The target was a DUF722 domain-containing protein, or possibly one domain of it. The site was a mostly helical surface with a nonpolar middle and charged ends, and the binder was a 70-residue minibinder.

Target sequence: MSKRLRQAHYKLIEDELRYYHSTKKEMLEKRANIVMGSMHQEFRDENQGGSSSGQISNEVEQRVMLLQMDREIQRMSNTVRAIDTVLSTLSDEDKQLVHFRYWDRSRPTWTWIACKLNISESTAKRKRKEIIYKIAERLGY

Starting binder: MKKKKKKNVIKKLKNLIELLELFAEYVETEKEDKDNDNKEDLKEIEDDVKLIISVVKFFLKFYEEVFKND

Computed backbone of the complex, before any changes:
Amino acid sequence: MSKRLRQAHYKLIEDELRYYHSTKKEMLEKRANIVMGSMHQEFRDENQGGSSSGQISNEVEQRVMLLQMDREIQRMSNTVRAIDTVLSTLSDEDKQLVHFRYWDRSRPTWTWIACKLNISESTAKRKRKEIIYKIAERLGY
Amino acid sequence: MKKKKKKNVIKKLKNLIELLELFAEYVETEKEDKDNDNKEDLKEIEDDVKLIISVVKFFLKFYEEVFKND
Repeated sequence: MSKRLRQAHYKLIEDELRYYHSTKKEMLEKRANIVMGSMHQEFRDENQGGSSSGQISNEVEQRVMLLQMDREIQRMSNTVRAIDTVLSTLSDEDKQLVHFRYWDRSRPTWTWIACKLNISESTAKRKRKEIIYKIAERLGY
Repeated sequence: MKKKKKKNVIKKLKNLIELLELFAEYVETEKEDKDNDNKEDLKEIEDDVKLIISVVKFFLKFYEEVFKND
């Protein structure tokens, strides 16, 4: 028995779907920047031997920034992972439904999508709603 | 080779593998993006990067075996 989803969460999930590829690329860029920063710091430590005044204040500031970056990446990762998991369970037709609805630049109408997939508009909208509810369940909504 | 230097080399290789895996996933995401017209070119790049990852992972395993036997 599915739990009734609040409209605000429904709209939020639709937005997360629309920006899924952009969010994934941003997350991957941030993760790569953290890895590259770690490699650069290790190189500097290996070649430099010395202390600097004010290091304690800089260390606290850097730790706060890293915790904020990690929290943001974790949030993006949880959203992307939830969508990935649901997409992996979908039939090819349902994956095409998501593609046409959220990722196609032509912004096709429900009539076109239904015709392309050889289903009724009401069936297409019901399948879309079921997909949103699966994602909501993975996110704990 | 000193243990500290060997551990640093292993760590650098693991970081390199992680960066290559992130790049491969980025290319895959671009390939899946509806707005990208060069899907076949991106597939070729993705395959090349995955081959490079496999080669680096093979050498990392070999290097770790040599380090373990020291």

All structures and binding changes were computed by a predictive model, not measured. At the start, the binder's first helix lay along the site, with its Leu19 and Leu22 against the target's Arg31, Ala32, Val35 and Met36. Binder Lys11 and Lys12 paired with target Glu42 and Glu46 at one end, and binder Glu30 and Asp33 with target Lys25 at the other. Each round applied replacements to the parent, the best design up to that point.

In round 1, Y26D/E30R/K34S lowered predicted binding, and the binder shifted its pose. Its Tyr26 had lain against target Lys25, Leu28 and Glu29, hydrogen-bonding to the last, whereas Asp26 only grazed target Tyr20 and His21. Binder Arg30 met target Trp103 instead of forming a salt bridge with Lys25, and binder Ser34 lost the loop's contacts with target Trp103 and Asp104. Removing the ring and reversing a paired charge probably both contributed.

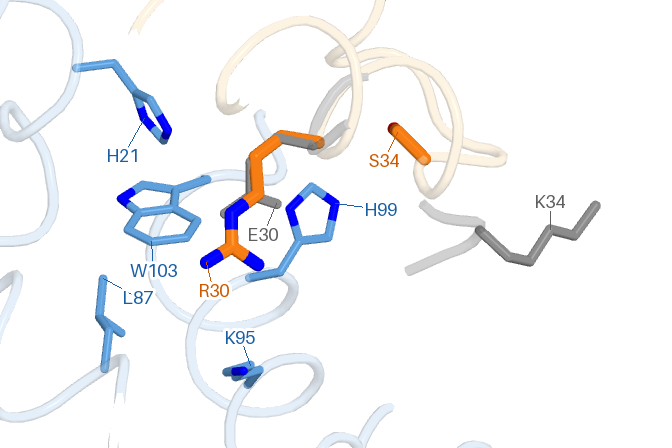
K34S and E30R near target His99 and Trp103, with the old binder laid onto the new pose, old side chains gray, new ones orange and target residues blue. Only one of the repeated predictions is pictured each time, with dashes for its possible hydrogen bonds; the text counts only contacts that most of the models share.

With L22Y/T29V/E32D in round 2, the binder was predicted to bind far worse, and it could not be placed reliably. Binder Leu22 had rested on target Arg31 and Ala32, and binder Thr29 on target His21, Lys24 and Lys25. Tyrosine may have crowded the first spot, but the three effects were not separated.

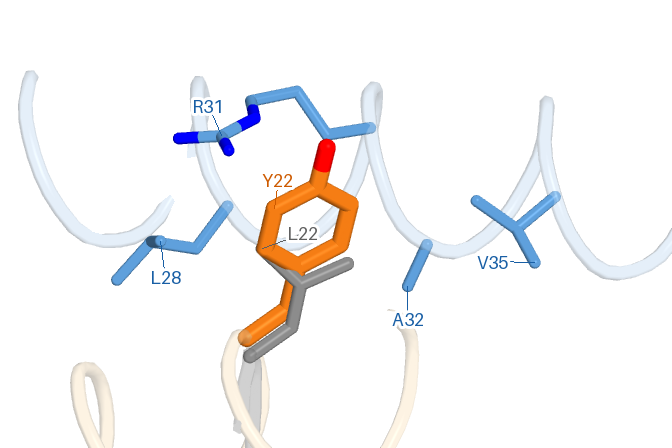
L22Y laid onto the parent's pose beside target Leu28, Arg31, Ala32 and Val35.

In round 3, K11R/E18H/L22A was very harmful to modelled binding, again leaving the pose uncertain. Arginine could in principle have kept binder Lys11's salt bridge to target Glu42. The likelier costs were alanine's shorter reach toward target Arg31 and Ala32, and histidine's fit where binder Glu18 had touched target Val35.

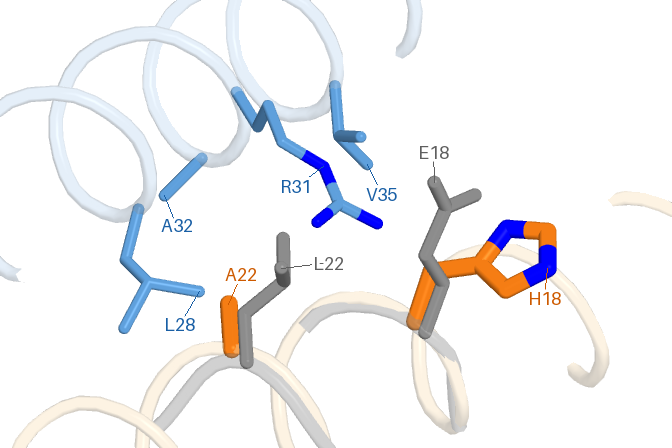
L22A and E18H laid onto the parent's pose near target Arg31, Ala32 and Val35.

The binder bearing only E32D, in round 4, was expected to hold the target far less well than the parent and had no dependable pose. Its Glu32, on the first helix, had merely brushed target His21, so the contacts did not explain the loss. This replacement alone could have accounted for round 2.

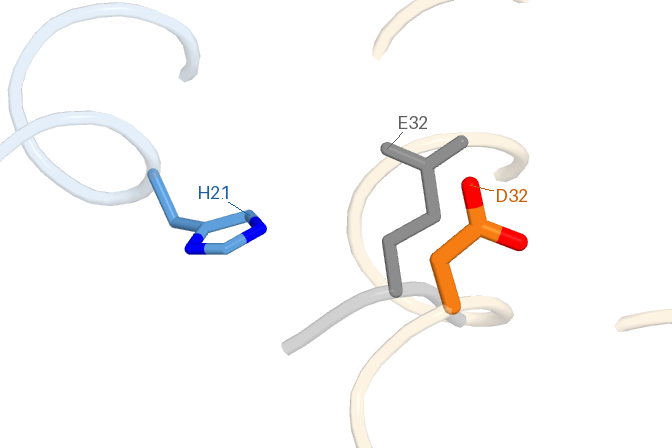
E32D laid onto the parent's pose beside target His21.

Round 5's K12Q was predicted to enhance affinity and became the parent. The binder gave up Lys12's salt bridge with target Glu46, and Gln12 lightly touched target Met39, Glu42 and Phe43. A neutral side chain may have suited this partly nonpolar patch better, although such faint contacts were a weak explanation.

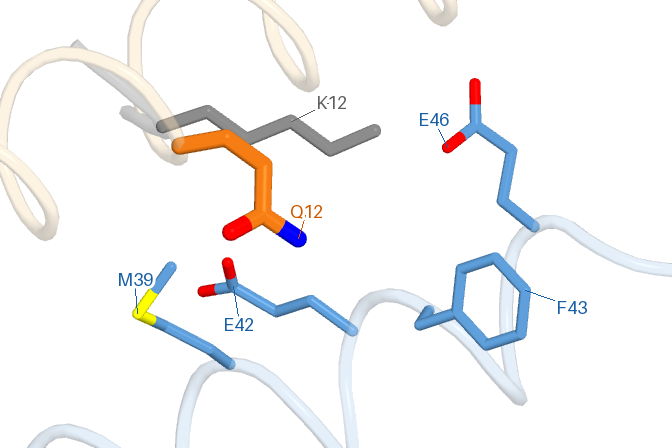
K12Q among target Met39, Glu42, Phe43 and Glu46.

When E18V/T29N/E30D was applied in round 6, computed binding went down. Binder Val18 made less contact with target Val35 than glutamate had. Binder Asn29 gained a hydrogen bond to the backbone of target His21 but lost contact with Lys25, and the shorter binder Asp30 no longer formed a salt bridge to that lysine. The new bond apparently did not offset these losses.

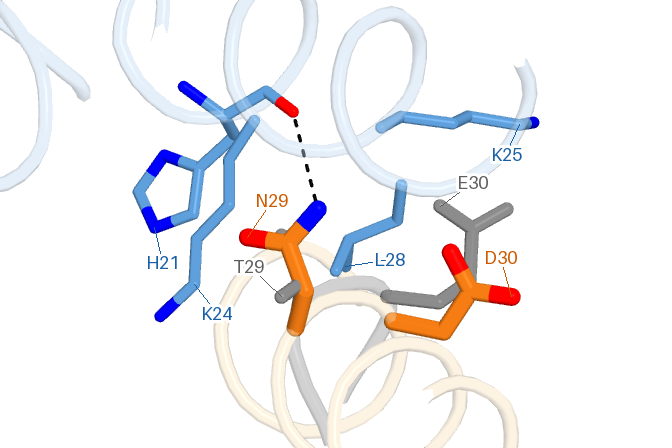
T29N and E30D beside target His21, Lys24 and Lys25.

In round 7, N8F/N15L/K68E made the binder bind better in the model, and all three replacements were carried forward. Binder Asn8 had touched only target Glu46, whereas Phe8 also covered Glu42 and Phe43. Binder Leu15 kept the contacts with target Val35 and Met39 and added Ser38. Position 68, on the binder's second helix, made no lasting contact in either form. Greater burial of nonpolar surface was the likely benefit, though no replacement was tested alone.

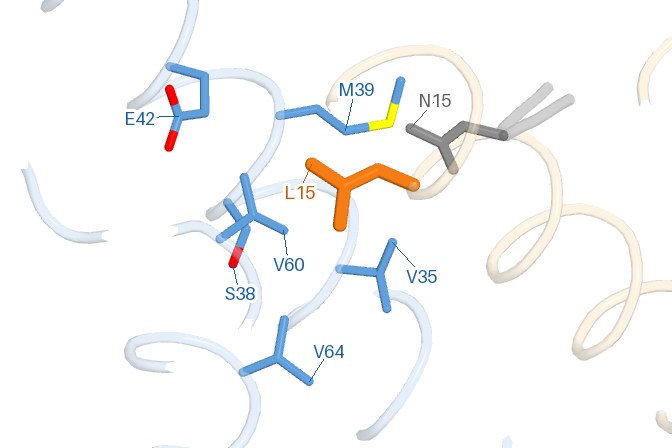
N15L beside target Val35, Ser38, Met39 and Glu42.

F8Y/K11M/E18D, in round 8, was strongly detrimental to predicted binding. Binder Tyr8 met the same target residues as phenylalanine, Met11 lay closer against target Glu42 than lysine had, and Asp18 still touched target Val35. Binder Gln12, however, lost a hydrogen bond that it had made in the parent to the backbone of target Met39. These modest changes did not explain so large a drop.

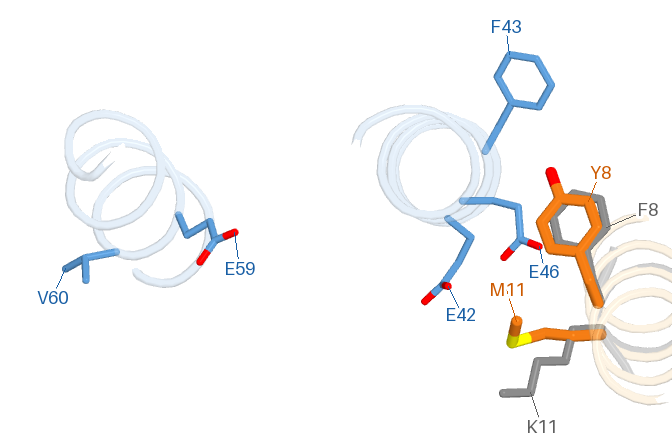
F8Y and K11M near target Glu42, Phe43 and Glu46.

In round 9, the L16Y/T29D/E30Q binder was expected to adhere far worse than the parent, and its position was unresolved. Binder Leu16 had only skimmed target Met39, and Thr29 had fitted against target His21, Lys24 and Lys25. Glutamine at binder position 30 removed the charge that paired with target Lys25, a plausible cost, although the bulky Tyr16 or helix-weakening Asp29 could also have been responsible.

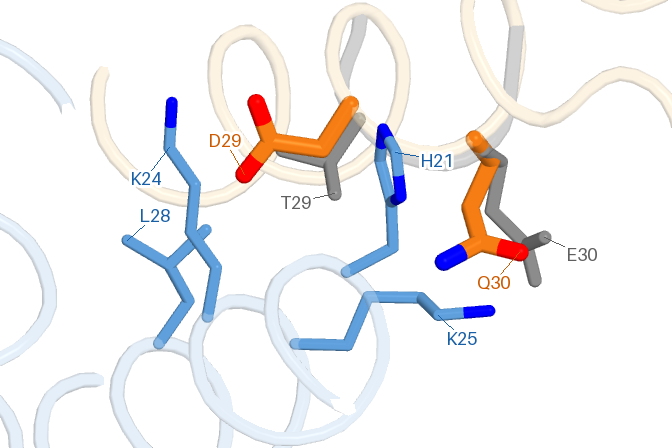
T29D and E30Q laid onto the parent's pose near target His21, Lys24 and Lys25.

The F8I/E32N/D35S variant of round 10 was about neutral for predicted affinity and was not adopted. Binder Ile8 retained only target Glu46 of the ring's three partners, and the loop's Ser35 loosened a contact with target Arg105. Binder Glu25 gained a salt bridge to target Lys24, which may have compensated. Binder Asn32 grazed target His21 as before, suggesting that glutamate was not essential there despite round 4.

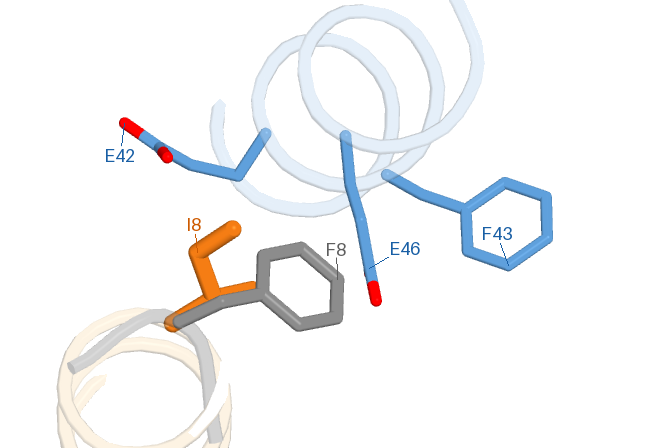
F8I beside target Glu42, Phe43 and Glu46.

With K5R applied in round 11, modelled binding stayed essentially flat. Near the start of the binder's first helix, lysine and arginine both made only marginal contact with target Glu46.

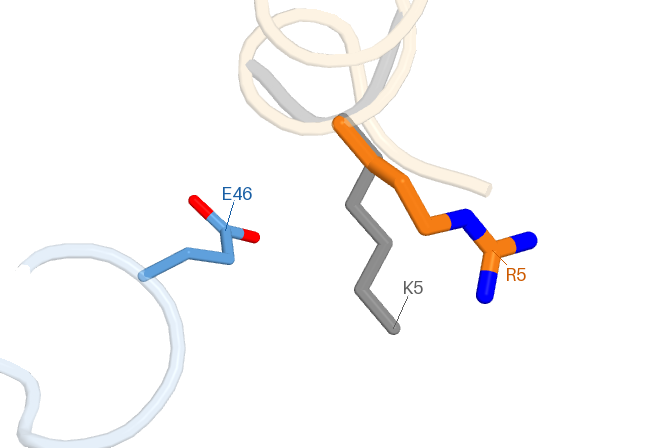
K5R near target Glu46.

With K5S in round 12, the binder was predicted to bind about equally well, and the parent was again retained. Serine also just reached target Glu46, so neither length nor positive charge appeared to matter at this edge position.

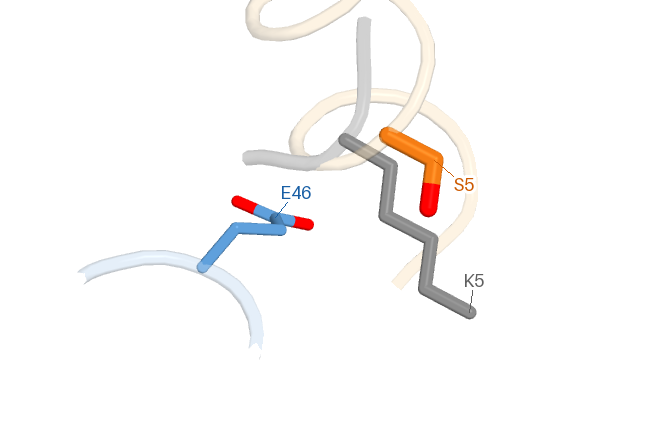
K5S near target Glu46.

In round 13, K6I/Q12M/E28K was beneficial for computed binding and gave the new parent. Binder Met12 lay against target Met39 without glutamine's backbone hydrogen bond, a reasonable pairing of two flexible nonpolar side chains. Binder positions 6 and 28 had no persistent target contact before or after. The salt bridge from binder Glu25 to target Lys24 also appeared, so the gain could not be assigned to one replacement.

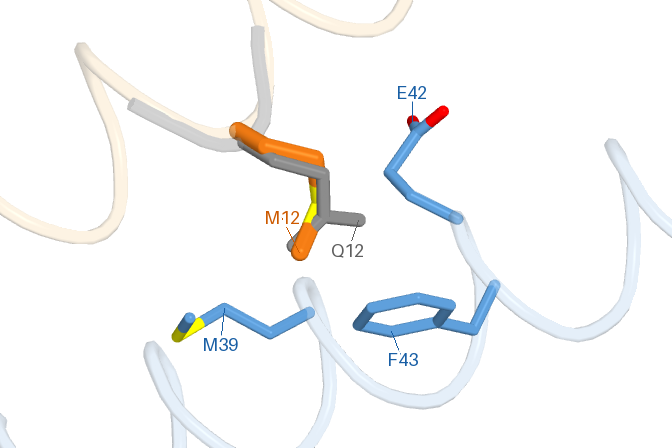
Q12M beside target Met39, Glu42 and Phe43.

The binder carrying K5F/F8L/L15I, in round 14, was predicted to grip the target far more weakly than the parent. Its Phe5 and Leu8 made no stable contact, and Ile15 kept target Met39 but lost Val35 and Ser38. Binder Met12 also came away from target Met39, and binder Glu25 from target Lys24. Losing the ring at position 8 and moving the side-chain branch closer to the backbone at 15 may have unseated the helix.

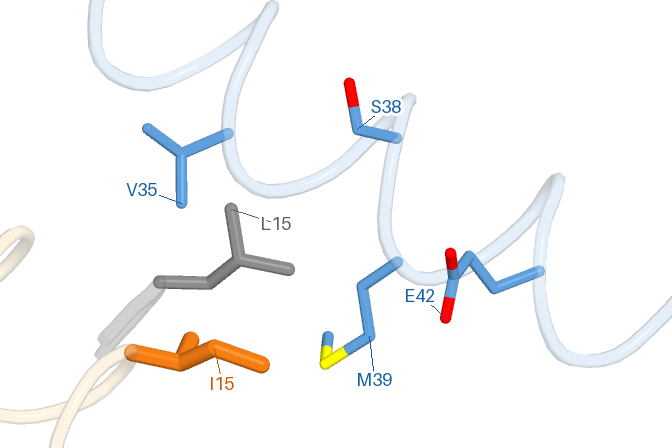
L15I beside target Val35, Ser38, Met39 and Glu42.

Round 15's F8L/L22A/E25Q sharply reduced predicted affinity and yielded no trustworthy complex. It shrank the binder side chains that had covered target Phe43 and Ala32, and removed the charge with which binder Glu25 had engaged target Lys24. Weakening three points along the helix at once was the probable cause.

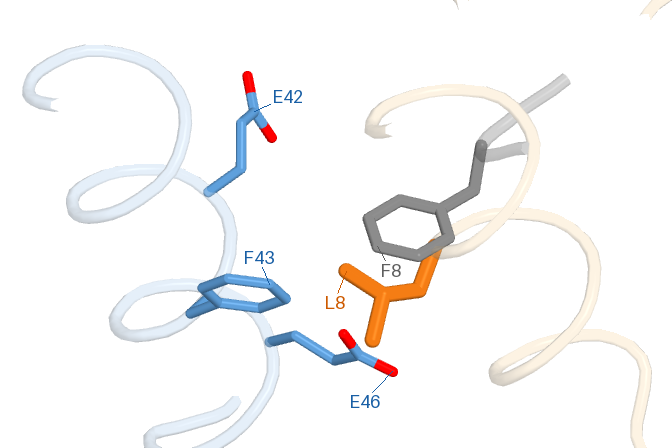
F8L laid onto the parent's pose beside target Glu42, Phe43 and Glu46.

When F8R/L19M/L22F was applied in round 16, predicted binding fell steeply. Binder Arg8 formed salt bridges with target Glu42 and Glu46 and a hydrogen bond to the Glu42 backbone, but left Phe43. Binder Met19 lost target Met36, Phe22 added target Val35, and binder Lys11 and Met12 settled against target Glu42. The added contacts seemingly did not make up for the altered nonpolar fit.

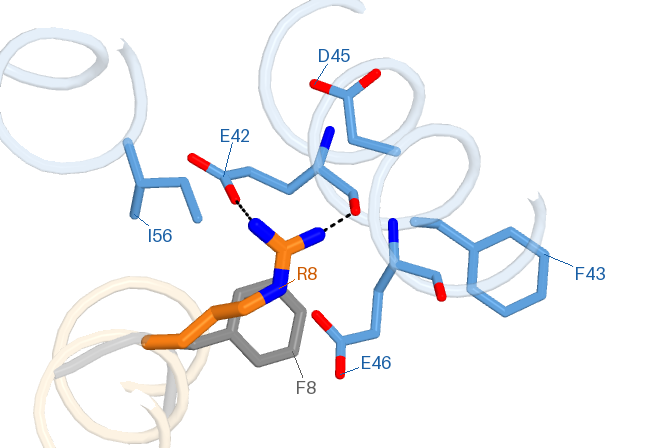
F8R near target Glu42, Phe43 and Glu46, with the old binder laid onto the new pose.

The best design was that of round 13, which differed from the start by K6I/N8F/K12M/N15L/E28K/K68E. It was predicted to bind far better than the starting binder, with a confidently modelled interface.

Final binder: MKKKKIKFVIKMLKLLIELLELFAEYVKTEKEDKDNDNKEDLKEIEDDVKLIISVVKFFLKFYEEVFEND

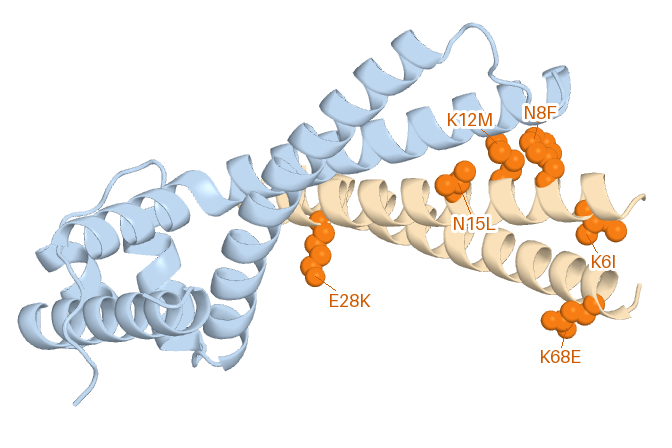
The final complex, with the target pale blue, the binder pale orange and side chains that differ from the start as orange spheres.

Overall, the predictions favored one helix with a nonpolar face along the target's middle. That face comprised binder Phe8 over target Glu42, Phe43 and Glu46, Met12 on target Met39, and leucines at 15, 19 and 22 spanning target Arg31 to Met39, with binder Glu18 alongside target Val35. Toward the target's basic end, they favored the binder's Tyr26 against target Leu28 and Glu29, its Thr29 near target His21, and its acidic Glu25, Glu30 and Asp33 paired with target Lys24 and Lys25. Binder position 5 accepted lysine, arginine or serine.

The predictions disfavored aspartate at binder position 32 and, always in combination with other replacements, resizing Leu22, shortening or removing the acid at 30, and placing tyrosine, leucine or arginine at 8. Extra salt bridges to the target's acidic end brought no evident advantage over covering it with neutral side chains.